Mutations in a minibinder against a VRR-NUC domain-containing protein

The target is a VRR-NUC domain-containing protein from Bacillota, possibly one domain of a longer chain. Its site spans two helices, a strand and neighboring loops, where hydrophobic patches lie among charged side chains.

Target sequence: MKAPSESAEQIELFRWAGYSRGKYPELELMHHIPNGGKRSEIEAARFKREGVLAGVSDIFLPVARGKYHGLYIEMKAQKGKVSDHQKWWIEEVTKQGYLAEVCYGWEMAKDVIVNYLEVTL

Starting 72-residue minibinder: QYNFNITKKDGKKIRKGLKLLKKMNESEDPDDDGLTGKERKKYKKYLKKFPNHLKFFDEAVKEKRALRRLLR

Folding the sequences together gives this model.
Amino acid sequence: MKAPSESAEQIELFRWAGYSRGKYPELELMHHIPNGGKRSEIEAARFKREGVLAGVSDIFLPVARGKYHGLYIEMKAQKGKVSDHQKWWIEEVTKQGYLAEVCYGWEMAKDVIVNYLEVTL
Amino acid sequence: QYNFNITKKDGKKIRKGLKLLKKMNESEDPDDDGLTGKERKKYKKYLKKFPNHLKFFDEAVKEKRALRRLLR
């Protein structure tokens, strides 16, 4: 069986989230931020004017826990690398009081999310 | 100081750390964190190596457990 793509890992995570809303109702707020992909030069310029920002993490859970205002997850497949834009984003939102984590695969992301949601305020 | 050079093998260690944190969080006895001596030793190593992934949760669990001790 070949290693799952980043997209496949993300799909599995949201499948888990759907099944787990009974236990963790906050997962209804978790969503994908689609800020990547190839575009024409004209299309890219339009999206930039509309506010697309390079490096924004793939997944956002806008639920406060402890000192953090929310959780960003940068999803990676097994051999994925964190780009300089993604590093910049992670560092900047951490300064603003968000938890931001790089996760290799959906199961690592699930474990991070479960621990995050189970932090008592 | 975020360590961006995490490997798949590091991801497995971080997951083990998160599982141990969950055990600690679920323990109702403020004097027993629910870990064996070996598990506690491993957890301390993971926490030191992967603070970006574990430190927040460690602090939260320890605060919760300290409060239980105080209110006991």

The binder meets this site with its N-terminal loop and helices 1 and 3. All structures and binding effects here are computed, with no experimental measurement behind them. Each mutant is made from, and compared with, the best binder so far, called the incumbent.

The first mutant combines p.Tyr2Leu, p.Ile14Gln and p.Arg15Lys, for a large predicted loss. In the incumbent, binder Tyr2 hydrogen-bonds to the backbone of target Val102, while binder Ile14 and Arg15 cover target Met108, the arginine also forming a salt bridge with target Asp111. The mutant cannot be placed reliably, and no single mutation can be blamed.

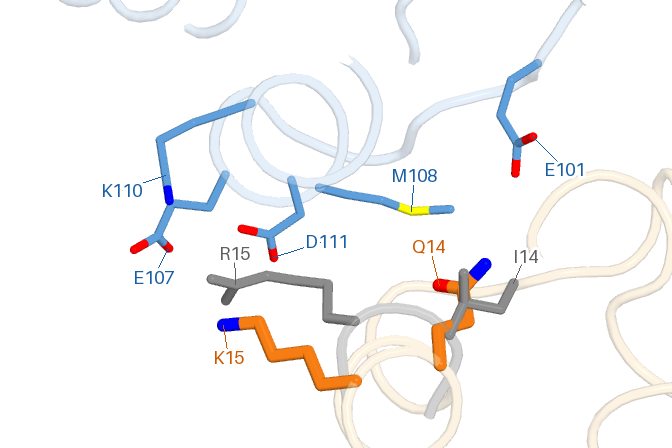
Binder p.Arg15Lys and p.Ile14Gln, with old side chains gray, new ones orange, and target residues including Met108 and Asp111 blue. Only one of the repeated predictions is pictured each time, with dashes for its possible hydrogen bonds; the discussion ignores those that don't recur across predictions.

Pairing p.His53Leu with p.Phe56Tyr in helix 3 is predicted to be damaging. Leucine still touches target Glu101 but cannot make histidine's hydrogen bonds to that residue and the target Val102 backbone. Tyrosine keeps contact with target Tyr68 and Leu99 but loses Tyr116. Either mutation could be responsible.

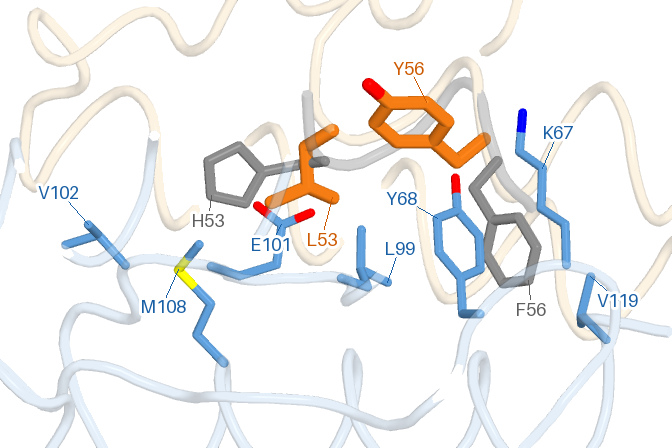
Binder p.Phe56Tyr and p.His53Leu beside target Tyr68, Leu99, Glu101 and Val102.

Alone, p.Arg15Tyr brings a large predicted loss. No dependable bound structure emerges, but tyrosine cannot reproduce the salt bridge to target Asp111, which may help anchor helix 1.

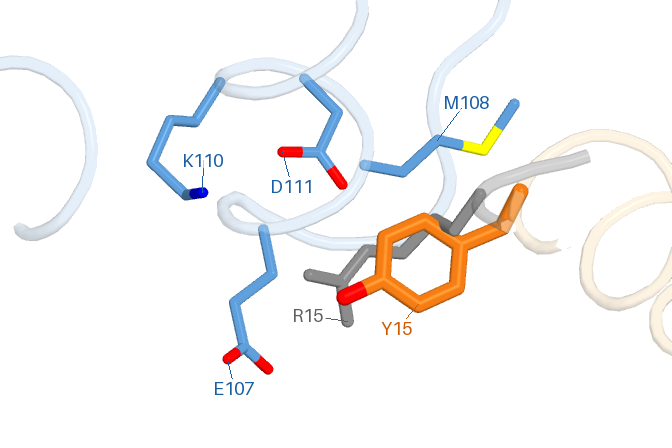
Binder p.Arg15Tyr with target Glu107, Met108, Lys110 and Asp111.

Together, p.Gly11Ala, p.Arg15Glu and p.Ala60Phe are predicted to be severely damaging. The alanine reaches target Tyr104 and the phenylalanine adds target Thr120, but the glutamate puts negative charge beside target Glu107 and Asp111. Repulsion replacing a salt bridge is a likely cause, though binder His53 also loses its hydrogen bond to the target backbone.

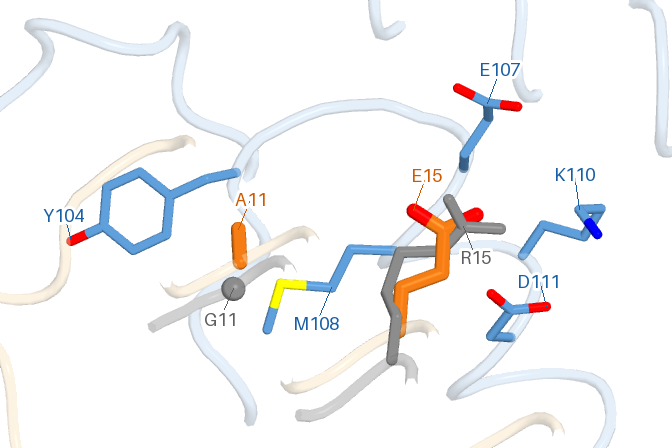
Binder p.Arg15Glu and p.Gly11Ala near target Tyr104, Glu107 and Asp111.

The set p.Ile6Gln, p.Leu18Phe and p.Asn52Thr is predicted to be tolerated, with no clear change, so the incumbent stays. Glutamine gives up the loop's contact with target Tyr104, but binder Thr7 now touches that ring, perhaps compensating. Phenylalanine preserves position 18's backbone hydrogen bond to target Asn115, and binder position 52 remains peripheral.

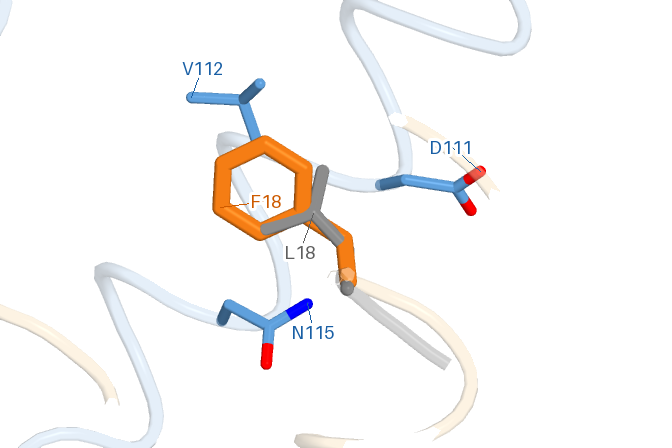
Binder p.Leu18Phe against target Asp111, Val112 and Asn115.

A predicted loss follows from p.Leu18Ile. Like leucine, isoleucine rests on target Asp111, Val112 and Asn115, but the backbone hydrogen bond to Asn115 disappears. Branching nearer the backbone may alter how helix 1 sits.

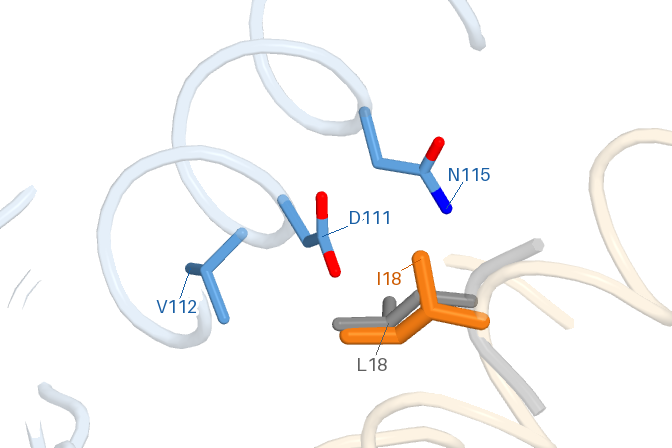
Binder p.Leu18Ile with target Asp111, Val112 and Asn115.

Combining p.Arg15Lys with p.Leu18Gln gives a large predicted loss. The binding arrangement is too uncertain to read. Lysine keeps the charge but lacks arginine's broad hydrogen-bonding group, and glutamine is polar where leucine covered target Val112; either could matter.

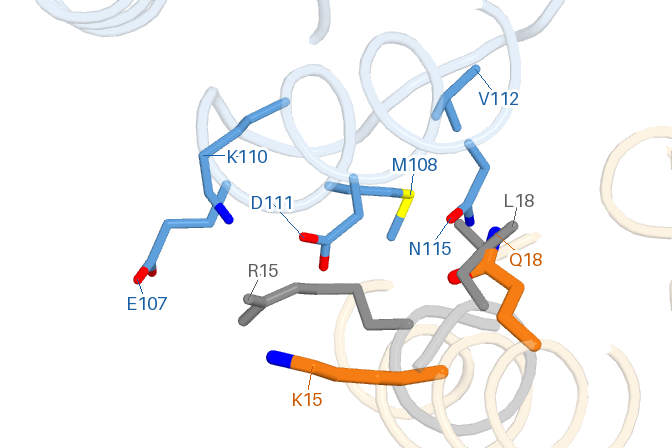
Binder p.Arg15Lys and p.Leu18Gln alongside target Glu107, Asp111, Val112 and Asn115.

The single mutation p.Phe57His is predicted to be damaging. This helix 3 position retains target Asn115 and Tyr116 but loses Val119, suggesting that the smaller, more polar ring covers the patch less well.

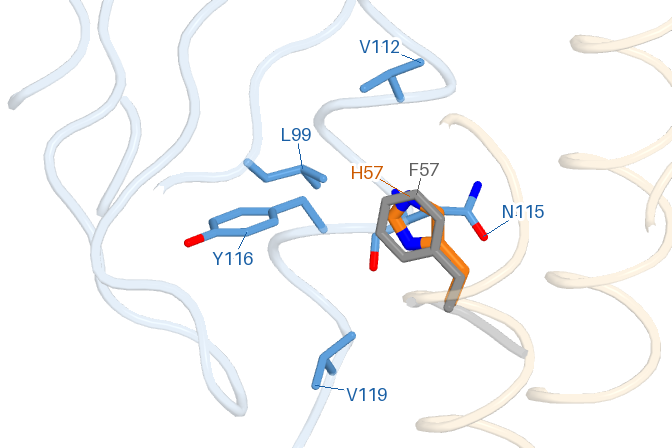
Binder p.Phe57His near target Asn115, Tyr116 and Val119.

With p.Leu18Met, the result is a predicted loss. Methionine touches the same target residues as leucine, yet the backbone hydrogen bond to target Asn115 is gone. Hydrophobicity alone seems insufficient here.

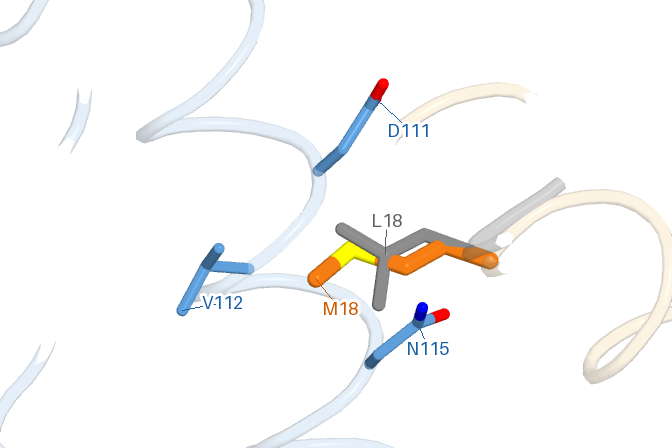
Binder p.Leu18Met beside target Asp111, Val112 and Asn115.

A mutant carrying p.Arg15Tyr, p.Leu21Gln and p.Phe56Tyr is predicted to be severely damaging. It yields no trustworthy complex. Binder Leu21 only grazed target Asn115, and the arginine replacement, already very costly alone, could account for the result.

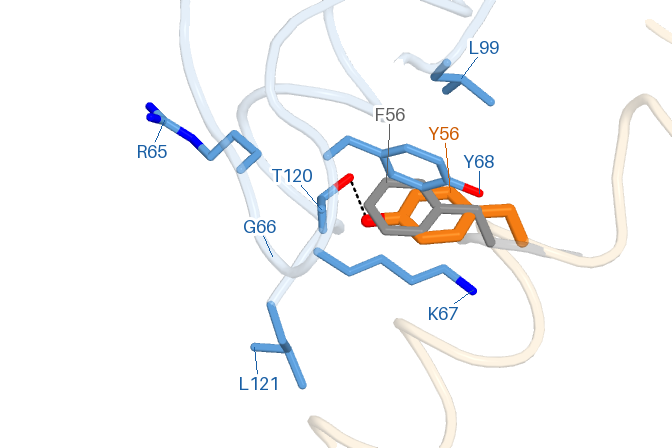
Binder p.Phe56Tyr with target Tyr68, Leu99 and their neighbors.

Introducing p.Ile6Phe and p.Ala60Ser is predicted to be roughly neutral, and neither is retained. Phenylalanine extends the loop's contact from target Tyr104 to Val102 and Met108, while serine still touches target Val119. Binder His53 loses its hydrogen bond to the target Val102 backbone, possibly offsetting the extra packing.

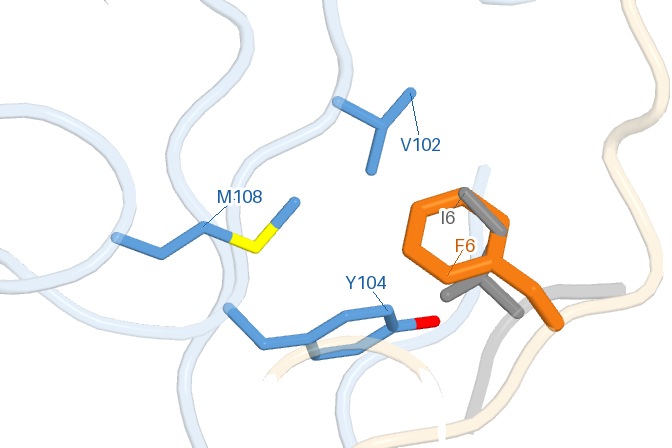
Binder p.Ile6Phe among target Val102, Tyr104 and Met108.

The combination of p.Lys8Glu, p.Leu18Tyr and p.His53Asn produces a predicted loss. Glutamate drops lysine's hydrogen bond to target Gln78. Tyrosine keeps the backbone bond to target Asn115 but no longer packs against it. Asparagine still bonds to target Glu101 but misses the Val102 backbone. These effects cannot be separated.

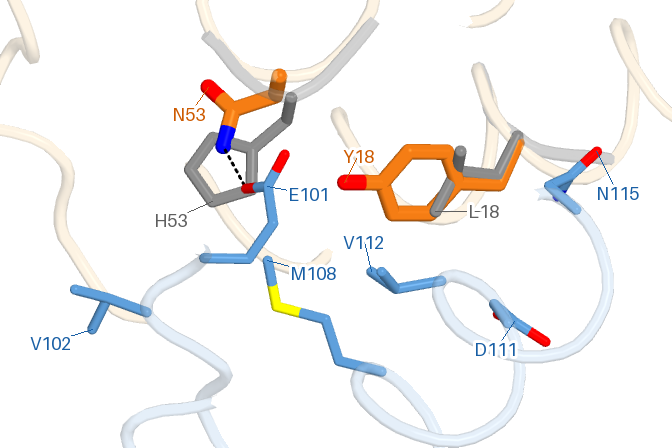
Binder p.Leu18Tyr and p.His53Asn with target Glu101, Val102, Val112 and Asn115.

Pairing p.Gly11Ala with p.Phe56Met is predicted to be advantageous, and this mutant becomes the incumbent. Alanine only brushes target Tyr104 and Met108 but may steady helix 1. Methionine holds target Tyr68 and Leu99 while releasing Tyr116, and binder Phe57 gains target Leu99. Those shifts also accompanied tyrosine at position 56, so they do not explain the gain by themselves. Binder Phe4 meanwhile trades contact with target Glu91 for Val102 and a backbone hydrogen bond to Tyr104. Neither mutation can take sole credit.

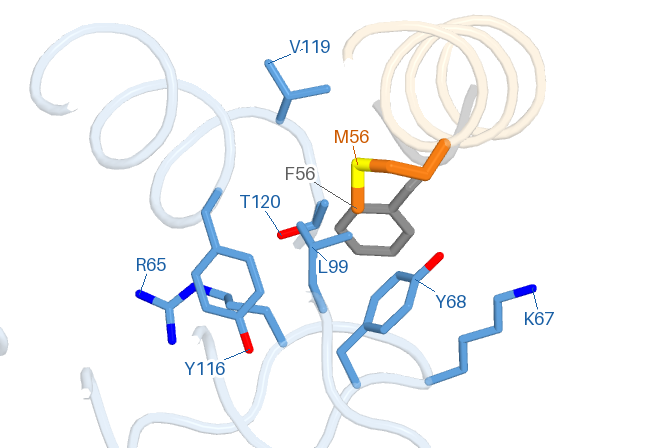
Binder p.Phe56Met near target Tyr68, Leu99 and Tyr116.

Adding p.Tyr2Arg and p.Leu18Tyr is predicted to be damaging. Arginine finds no lasting contact where binder Tyr2 lay against target Ile90 and hydrogen-bonded to target Glu101 and the Val102 backbone. The new tyrosine reaches target Met108, but binder His53 loses its bond to the target backbone. A looser hold on the strand is a plausible cause.

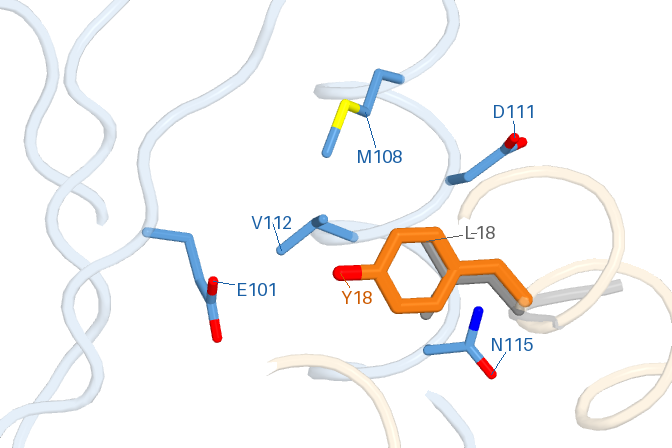
Binder p.Leu18Tyr beside target Met108, Asp111, Val112 and Asn115.

For p.Ala11Glu, p.Leu18Val and p.Leu21Trp together, the predicted loss is large. Without a reliable complex, contacts cannot explain it. Added charge and bulk at lightly contacting helix 1 positions might interfere, as might valine's isoleucine-like branching.

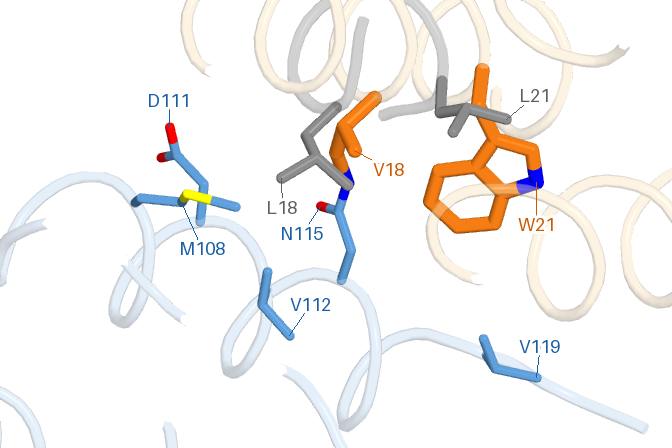
Binder p.Leu18Val and p.Leu21Trp with target Val112, Asn115 and Val119.

The adjacent mutations p.Ile6Tyr, p.Thr7Asp and p.Lys8Ser give a predicted gain, and all pass into the incumbent. Tyrosine exchanges packing against target Tyr104 for a hydrogen bond to the Val102 backbone. Serine, at the start of helix 1, bonds to the backbone of target Gln78 and adds contact with Tyr104. Aspartate hardly meets the target, though it may stabilize the helix's N-terminal end.

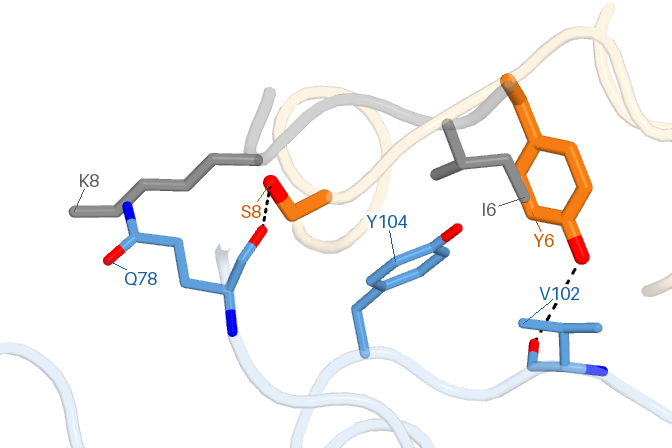
Binder p.Lys8Ser and p.Ile6Tyr near target Gln78, Val102 and Tyr104.

The reversion p.Tyr6Ile is predicted to be advantageous and is kept. The loop gives up that hydrogen bond to target Val102 and again lies against Tyr104. Nonpolar packing appears more useful here, implying that the preceding gain came from binder Asp7, Ser8 or both.

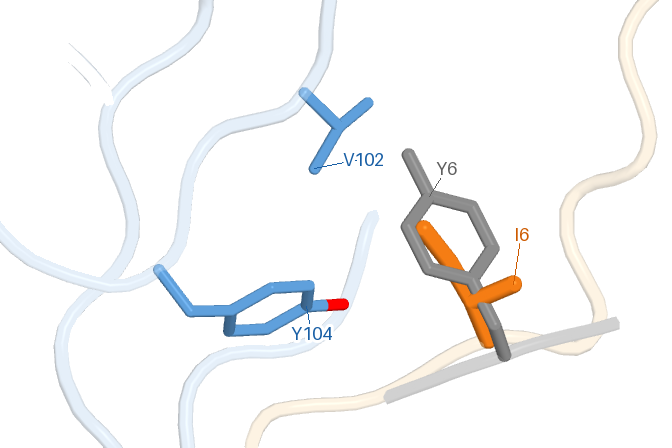
Binder p.Tyr6Ile with target Val102 and Tyr104.

This last mutant is the best overall, a large predicted gain over the start, and carries p.Thr7Asp, p.Lys8Ser, p.Gly11Ala and p.Phe56Met.

Final sequence: QYNFNIDSKDAKKIRKGLKLLKKMNESEDPDDDGLTGKERKKYKKYLKKFPNHLKMFDEAVKEKRALRRLLR

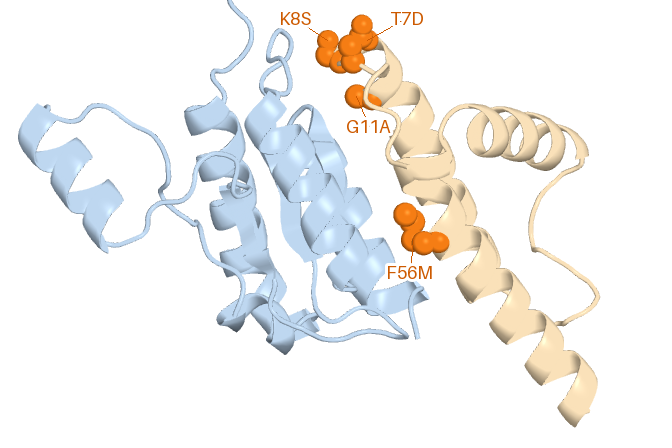
The final complex, with the target pale blue, the binder pale orange and side chains that differ from the start as orange spheres.

On binder helix 1, the predictions favor Arg15, which in the final model covers target Met108 and forms salt bridges with Glu107 and Asp111. Every mutant replacing it suffers a large predicted loss, although lysine and glutamate appear only alongside other mutations. Binder Leu18 suits target Val112 and Asn115; phenylalanine is tolerated in one combination, while isoleucine and methionine are best avoided.

Along the target strand, the predictions favor rings that both pack and hydrogen-bond, as binder Tyr2 and His53 do, though that evidence comes from combined mutations. Binder Phe4, never varied, covers target Val82 and Ile90. Near target Tyr104 and Gln78, the preferred binder has isoleucine over tyrosine at position 6, followed by Asp7 and Ser8. The target patch around Tyr68, Leu99 and Val119 is best served by hydrophobic side chains: binder Met56, favored jointly with Ala11, and Phe57, where a more polar histidine is predicted to weaken binding.